# Fitting an antibody to the Obg OCT domain

The antibody Fv in this post covers a largely helical patch on the OCT domain of the GTPase Obg from Malacoplasma penetrans. Lysines and arginines share this surface with aromatic side chains, acidic residues and a loop near the start of the chain. All structures and binding effects here are computed, so treat them as plausible estimates rather than measurements.

Target: KVEKEQEDIVTYEKDENRIWVVSSKRIAYWFNRIPFNTDENVTRFMQKIKMDEIEQTLKDKGAKIGDSFRIQDVMFEIN

Starting design: VH: QVQLVQSGAEVKKPGASVKVSCKASGYTFTSDDMHWVRQAPGQGLEWMGYIYPSSGYTKYNEKFKGKATMTSDTSASTAYMELSSLRSDDTAVYYCAREADVDNPLAYWGQGTTVTVSS VL: DIVMTQSPSTLSASVGDRVTITCKASQSVFDDLAWYQQKPGKAPKLLISDASSLQSGVPSRFSGSGSGTEFTLTISSLQPDDFATYFCQQDFKTPYTFGQGTKLEIK

Predicted complex (target, then binder):
């Protein structure tokens, strides 16, 4: 439905290796706009997708500091 | 049809506390951050912080840590900001605001709540 | 904190004038710059996001340009409805700081 398609819902799912996979409209948008070629750009990407909110949500779901999760094809560790 | 409706004006004495509410409608309340912005009389805008209602995560402008406390009630689609130990320089209009789609600019604003602190 | 500096602080102009307001960031904010309009007693209204993207419903006489540290808001032909205070804001990193504002007054 049109109203739900306009909302930025963040999806948290485990893949077959039990790694959290995080996806959203916001993540997809910025992944396609910001090149990962400098530390500055990576910092901009993490701020644009609100990585601190994602990490807190994963911790609320039982993840611990140091656990891996994936955004698109890139692996991250919870900080 | 996103709407943010704030609680009414408050007059307080120094040392008191005030809790401003911001009721959201027209979108899924837990899907976006709710920001708070203050404007002292005749002054510019100051970003105070935000709350992510889905988890209760908060990010504060360091200037307002200890002064402001942001909370939410997801069952009521309402965000709150409490100001403690009020002083006369806390006199301001306080706005809640929601981000634009997929980006940080504040596209939707409440009408503002005037808090007046006088002795 | 990233300091946003607007100039001028006050601008007097007449209907039909072209006006330009500038905003300088103390460090690069990429294109993460928004412009707001505020009228007395009202909440700010988002005009431009991402330095140059005009919000829906905003008249085409408004335009934004710039990147990195220097940005401009231009009104190509000033209308009576445009007399207001204008703020820039960087939304690159918290705290999302605003410029001090530019009051646009009728001459």
């Amino acid at each position: 439905k049109v109203e739900k398609e306009q909302e930025d819902i963040v999806t948290y799912e485990k893949d077959e290796n039990r790694i959290w996979v995080v996806s959203s409209k916001r993540i997809a948008y910025w992944f396609n706009r910001i090149p990962f070629n400098t530390d500055e750009n990576v910092t901009r990407f993490m701020q644009k997708i609100k990585m601190d909110e994602i990490e807190q949500t994963l911790k609320d779901k039982g993840a611990k500091i140091g656990d891996s999760f994936r955004i698109q094809d890139v692996m991250f560790e919870i900080n | 049809q996103v709407q943010l409706v704030q609680s009414g004006a408050e007059v307080k004495k120094p040392g008191a506390s005030v809790k401003v509410s911001c009721k959201a409608s027209g979108y899924t309340f837990t899907s976006d951050d709710m920001h708070w912005v203050r404007q002292a009389p005749g002054q510019g805008l100051e970003w105070m912080g935000y709350i992510y209602p889905s988890s209760g995560y908060t990010k504060y402008n360091e200037k307002f840590k200890g002064k402001a406390t942001m909370t939410s009630d997801t069952s009521a689609s309402t965000a709150y900001m409490e100001l403690s130990s009020l002083r006369s320089d806390d006199t301001a209009v306080y706005y809640c605001a929601r981000e634009a789609d997929v980006d940080n600019p504040l596209a939707y604003w409440g009408q503002g709540t005037t808090v007046t602190v006088s002795s | 904190d990233i300091v946003m500096t607007q100039s001028p602080s006050t601008l007097s102009a007449s209907v039909g004038d072209r006006v330009t307001i500038t905003c300088k960031a103390s460090q690069s904010v990429f294109d993460d710059l928004a412009w707001y309009q505020q009228k007395p007693g009202k909440a700010p209204k988002l005009l431009i996001s991402d330095a140059s993207s005009l919000q829906s419903g905003v008249p085409s006489r408004f335009s934004g340009s710039g990147s990195g540290t220097e940005f401009t808001l231009t009104i190509s032909s000033l209308q009576p409805d445009d007399f207001a205070t204008y703020f820039c804001q960087q939304d690159f990193k918290t705290p999302y700081t605003f410029g001090q504002g530019t009051k646009l007054e009728i001459k």

Numbering is sequential along each chain. Antibody residues are marked heavy or light, and unmarked residues belong to the target. Each variant is made from and compared with the current lead, initially the starting design.

1. Heavy V102Y enlarges a CDR-H3 valine that rests against K25, R26 and Y29 and hydrogen-bonds to W30 through its backbone. Predicted binding is essentially unaffected, and the lead stays. Tyrosine keeps those contacts and reaches V2, K4 and D8, but heavy D101 loses its salt bridge to K25, perhaps offsetting the gain.

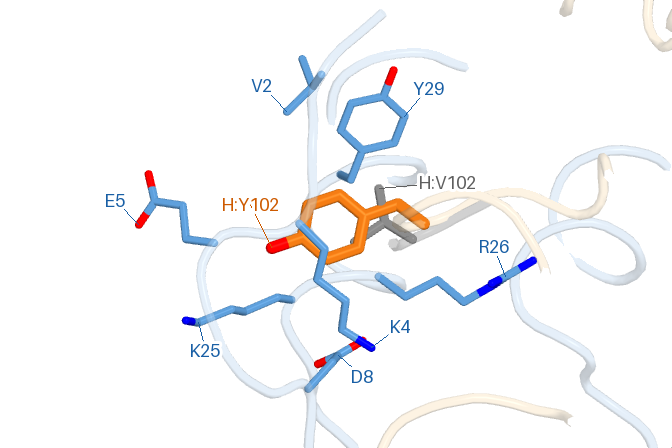
Heavy V102Y, with the old side chain gray, the new one orange and target residues, including K25, R26 and Y29, blue. Throughout, dashed lines are the polar contacts of just the one model drawn; the text follows the consensus of the predictions, so the two can differ.

2. Heavy D103E lengthens a CDR-H3 aspartate that touches W30 and pairs with K48. This variant probably binds about equally well, by prediction, and is not kept. Glutamate only grazes R26 and Y29, suggesting that the old contacts are dispensable.

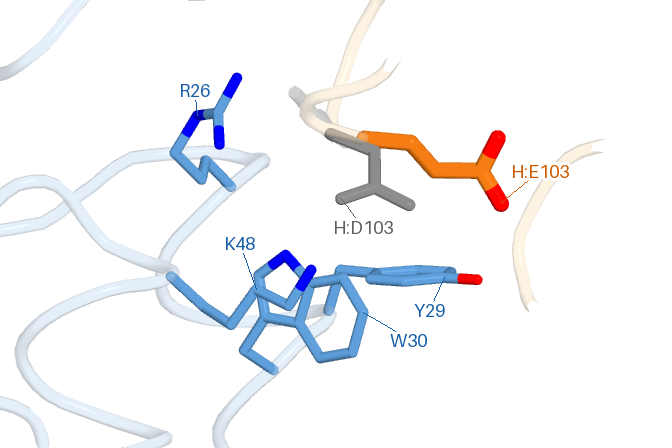
Heavy D103E with target R26, Y29, W30 and K48.

3. Heavy Y50N replaces a CDR-H2 tyrosine that hydrogen-bonds to E53. Its modelled binding falls far short of the current lead's, and it is dropped. No reliable bound structure emerges, so we can only guess that the small amide leaves a gap where the ring was.

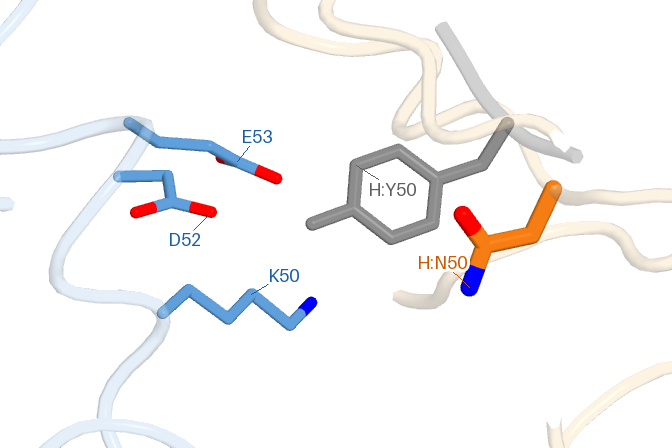
Heavy Y50N with target K50, D52 and E53.

4. Light D32E extends a CDR-L1 aspartate that forms salt bridges with R44 and K48. The antibody is predicted to bind far less avidly than the current lead, so aspartate stays. The new contacts are uncertain, but with charge unchanged, the extra length is the likely problem.

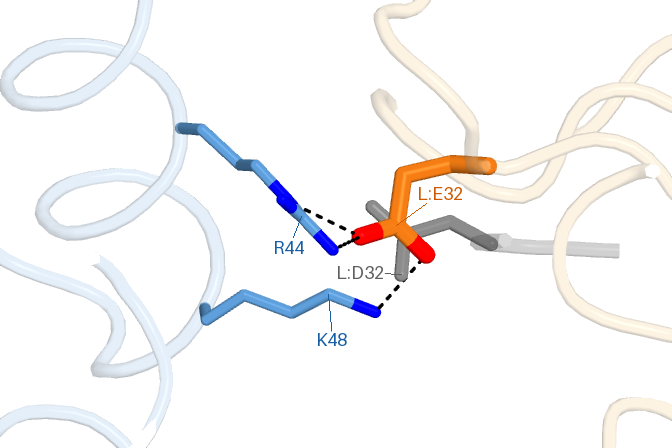
Light D32E with target R44 and K48.

5. Heavy T28N changes a CDR-H1 threonine whose side chain and backbone hydrogen-bond to E7. The variant is expected to bind about as well as the current lead and is set aside. Asparagine merely brushes E7, so those bonds may contribute little.

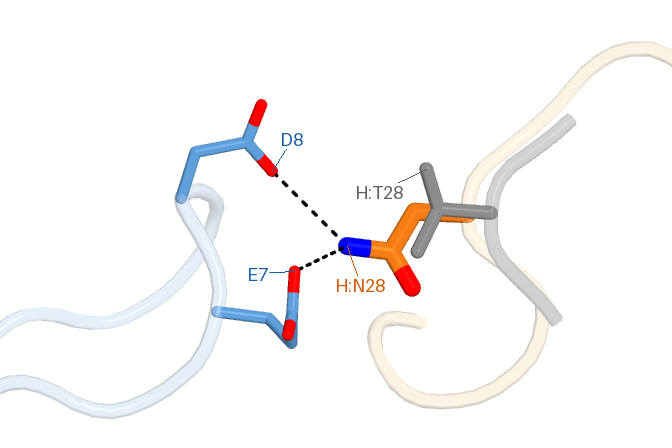
Heavy T28N with target E7 and D8.

6. Heavy S31T adds a methyl group to a CDR-H1 serine that skims E7 and D8. With it, the antibody is expected to bind just as tightly, leaving the lead unchanged. Threonine also approaches I9, but its contacts seem too faint to matter.

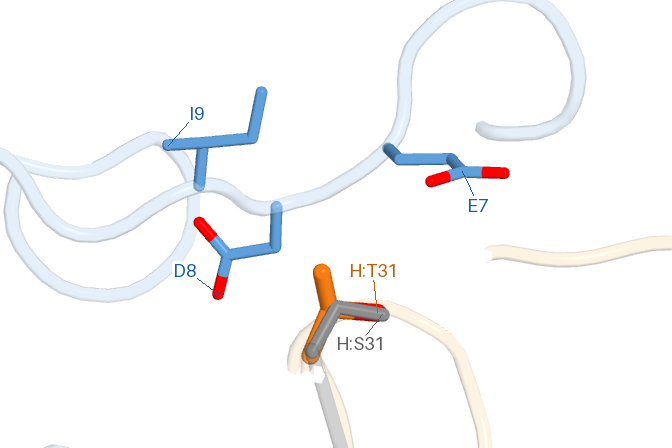
Heavy S31T with target E7, D8 and I9.

7. Heavy D101E lengthens the CDR-H3 aspartate that pairs with K25. Computed binding holds steady, and the mutation is not adopted. Glutamate makes the same salt bridge, which apparently tolerates either length.

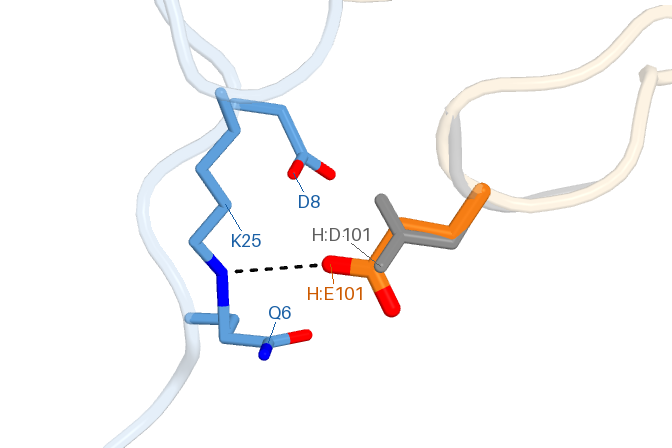
Heavy D101E with target Q6, D8 and K25.

8. Heavy D101Y trades that same partner of K25 for an aromatic residue. The variant probably binds better, by prediction, and becomes the current lead. Tyrosine lies against Q6, E7 and K25, suggesting that broad packing is worth more here than the salt bridge.

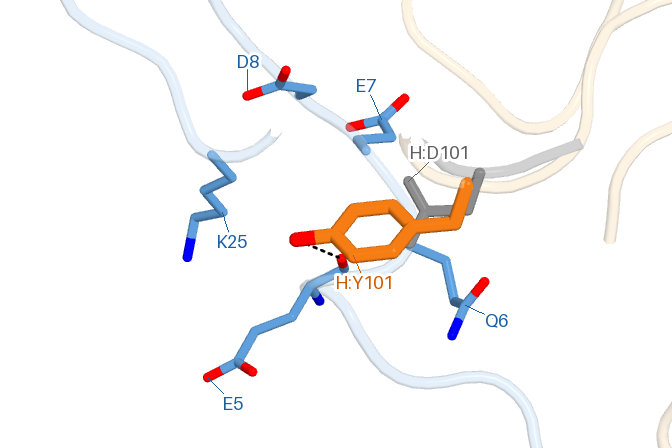
Heavy D101Y with target Q6, E7 and K25.

9. Light D32Y puts a neutral ring in place of the aspartate bridging R44 and K48. Its predicted binding badly underperforms the current lead's, and it is discarded. The complex cannot be modelled with confidence. Together with variant 4, this suggests that the site needs both negative charge and a short side chain.

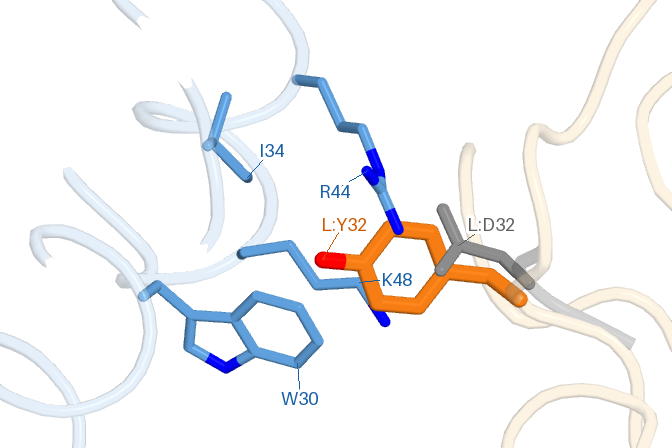
Light D32Y laid onto the earlier design's pose, with target W30, I34, R44 and K48.

10. Heavy D33G removes a CDR-H1 side chain that packs and pairs with K50 but sits near the like-charged E53. The antibody is predicted to bind far less avidly, so the lead stands. Glycine makes no lasting contact, and hydrogen bonds to E7 and D52 disappear elsewhere. Lost packing and a floppier loop could both contribute.

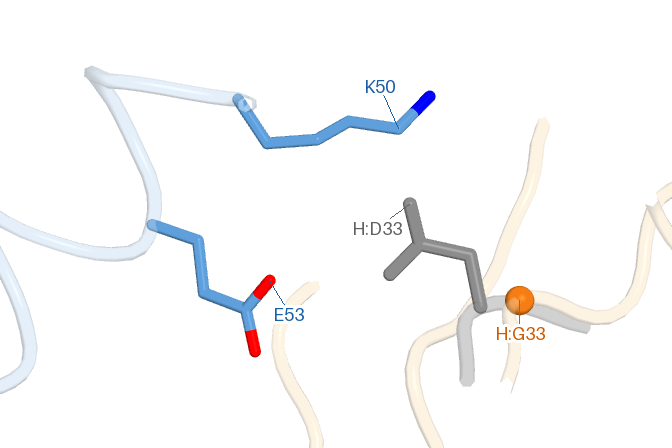
Heavy D33G with target K50 and E53.

11. Heavy V102A trims the valine lying against K25, R26 and Y29. The variant is expected to bind less avidly than the current lead and is dropped. Alanine keeps R26 and the backbone bond to W30, and picks up K4, but loses K25 and Y29. Since tyrosine is tolerated, this position seems to need at least valine's bulk.

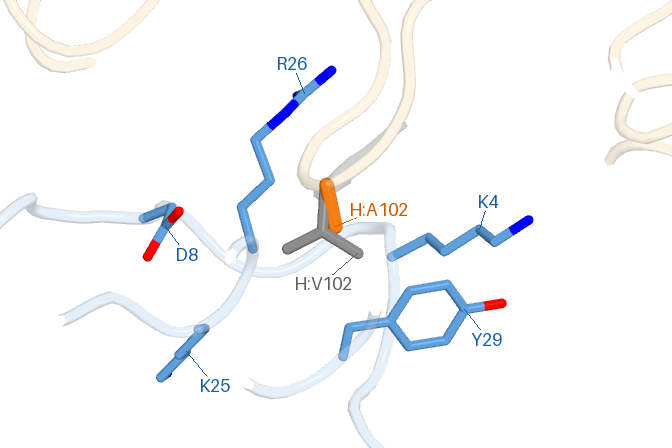
Heavy V102A with target K4, K25, R26 and Y29.

12. Heavy D33H replaces the aspartate that pairs with K50 beside E53. With it, the antibody is expected to bind far more tightly, and this becomes the current lead. Histidine packs against both residues and hydrogen-bonds to E53. Turning a repulsion into a hydrogen bond plausibly outweighs the lost salt bridge.

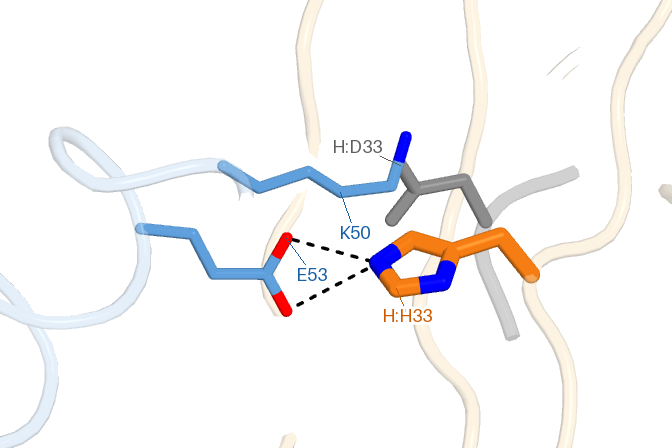
Heavy D33H with target K50 and E53.

13. Heavy H33Y swaps that histidine, in contact with K50 and E53, for a larger ring. Predicted binding suffers greatly, so histidine stays. Tyrosine makes the same contacts, which therefore cannot explain the drop. Its bulk may disturb the wider fit, since heavy Y52 loses its packing against E53 and heavy Y101 against K25.

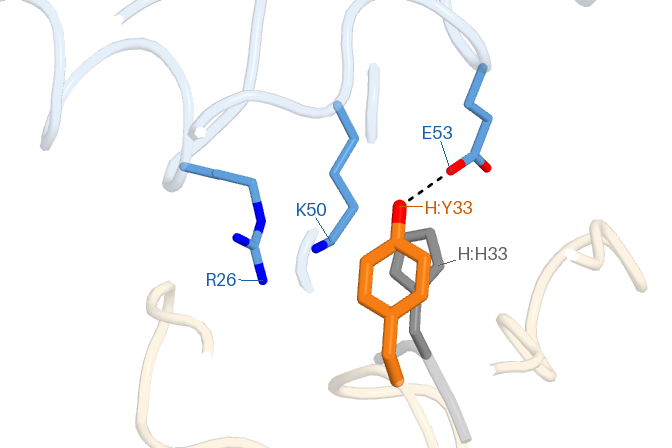
Heavy H33Y with target R26, K50 and E53.

14. Heavy S55G removes a CDR-H2 side chain that only just reaches E53. The variant probably binds worse, by prediction, and is not kept. Glycine has no stable contact, but so small a loss explains little. Added loop flexibility is one possible cause.

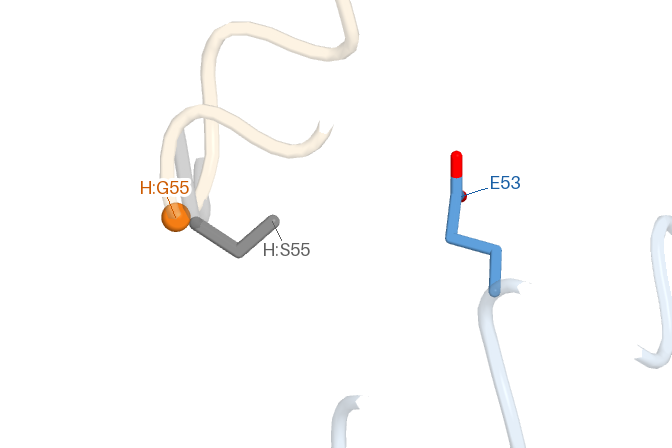
Heavy S55G with target E53.

15. Heavy D32Y changes a CDR-H1 aspartate that has no consistent contact with the target. Its modelled binding outperforms the current lead's, and it takes over. Tyrosine hydrogen-bonds to the backbone of Q6, while heavy S31 gains a bond to the backbone of D8. Longer reach and less negative charge probably both suit this acidic loop.

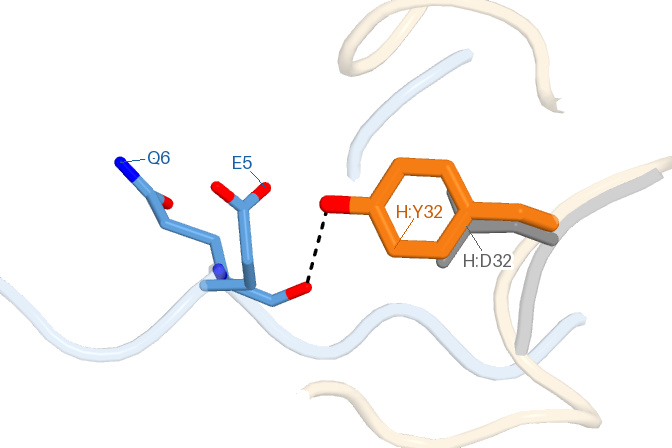
Heavy D32Y with target E5 and Q6.

16. Heavy Y50F removes the hydroxyl from a tyrosine that now rests against K50. The antibody is predicted to bind about as avidly as the current lead, which keeps its tyrosine. Phenylalanine preserves the K50 contact. Set beside variant 3, this points to the ring as the useful part.

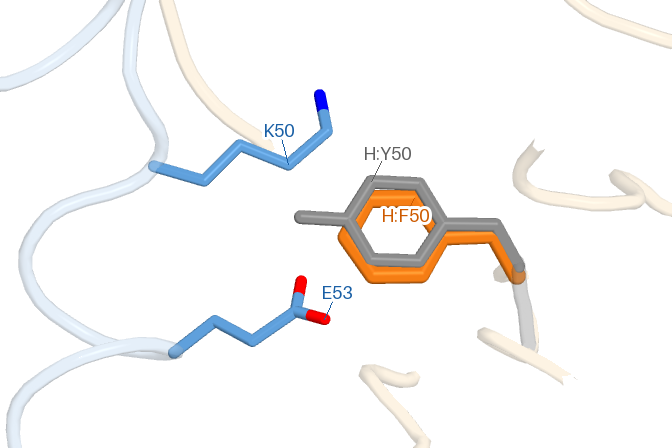
Heavy Y50F with target K50 and E53.

17. Heavy Y101R replaces the tyrosine that now hydrogen-bonds to Q6 and lies against Q6 and K25. With arginine, the antibody is expected to bind less tightly, so tyrosine stays. Those contacts vanish and a positive charge lands near K25, likely adding repulsion to the cost of lost packing.

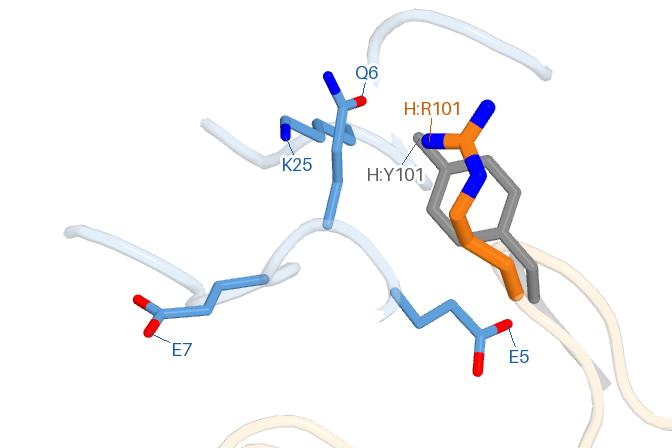
Heavy Y101R with target E5, Q6, E7 and K25.

The best design overall is variant 15, which carries heavy D32Y, heavy D33H and heavy D101Y. It is predicted to bind far better than the starting design, and its interface is modelled with confidence.

Final design: VH: QVQLVQSGAEVKKPGASVKVSCKASGYTFTSYHMHWVRQAPGQGLEWMGYIYPSSGYTKYNEKFKGKATMTSDTSASTAYMELSSLRSDDTAVYYCAREAYVDNPLAYWGQGTTVTVSS VL: DIVMTQSPSTLSASVGDRVTITCKASQSVFDDLAWYQQKPGKAPKLLISDASSLQSGVPSRFSGSGSGTEFTLTISSLQPDDFATYFCQQDFKTPYTFGQGTKLEIK

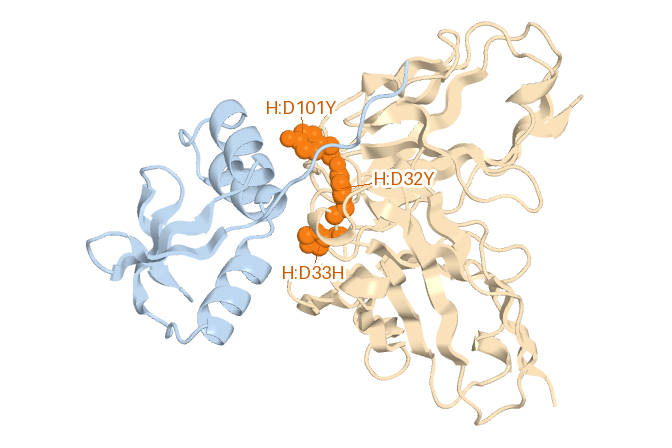
The final complex, with the target pale blue, the antibody pale orange and side chains that differ from the start as orange spheres.

So what does this target want? At its basic residues, the predictions favor a short acid: light D32 pairs with R44 and K48, and neither glutamate nor tyrosine can stand in. Heavy E99 similarly pairs with R26 and K50, and light F30 and light F92 pack against R44, although no variant tests these.

Near the target's acidic residues, the predictions favor rings that can hydrogen-bond: histidine at heavy 33 against K50 and E53, and tyrosines at heavy 32 and heavy 101 along the loop around Q6. They also favor an aromatic ring at heavy 50 and at least valine's bulk at heavy 102. They argue against glycine at heavy 33 or heavy 55, a ring as large as tyrosine at heavy 33, and a positive charge at heavy 101 beside K25.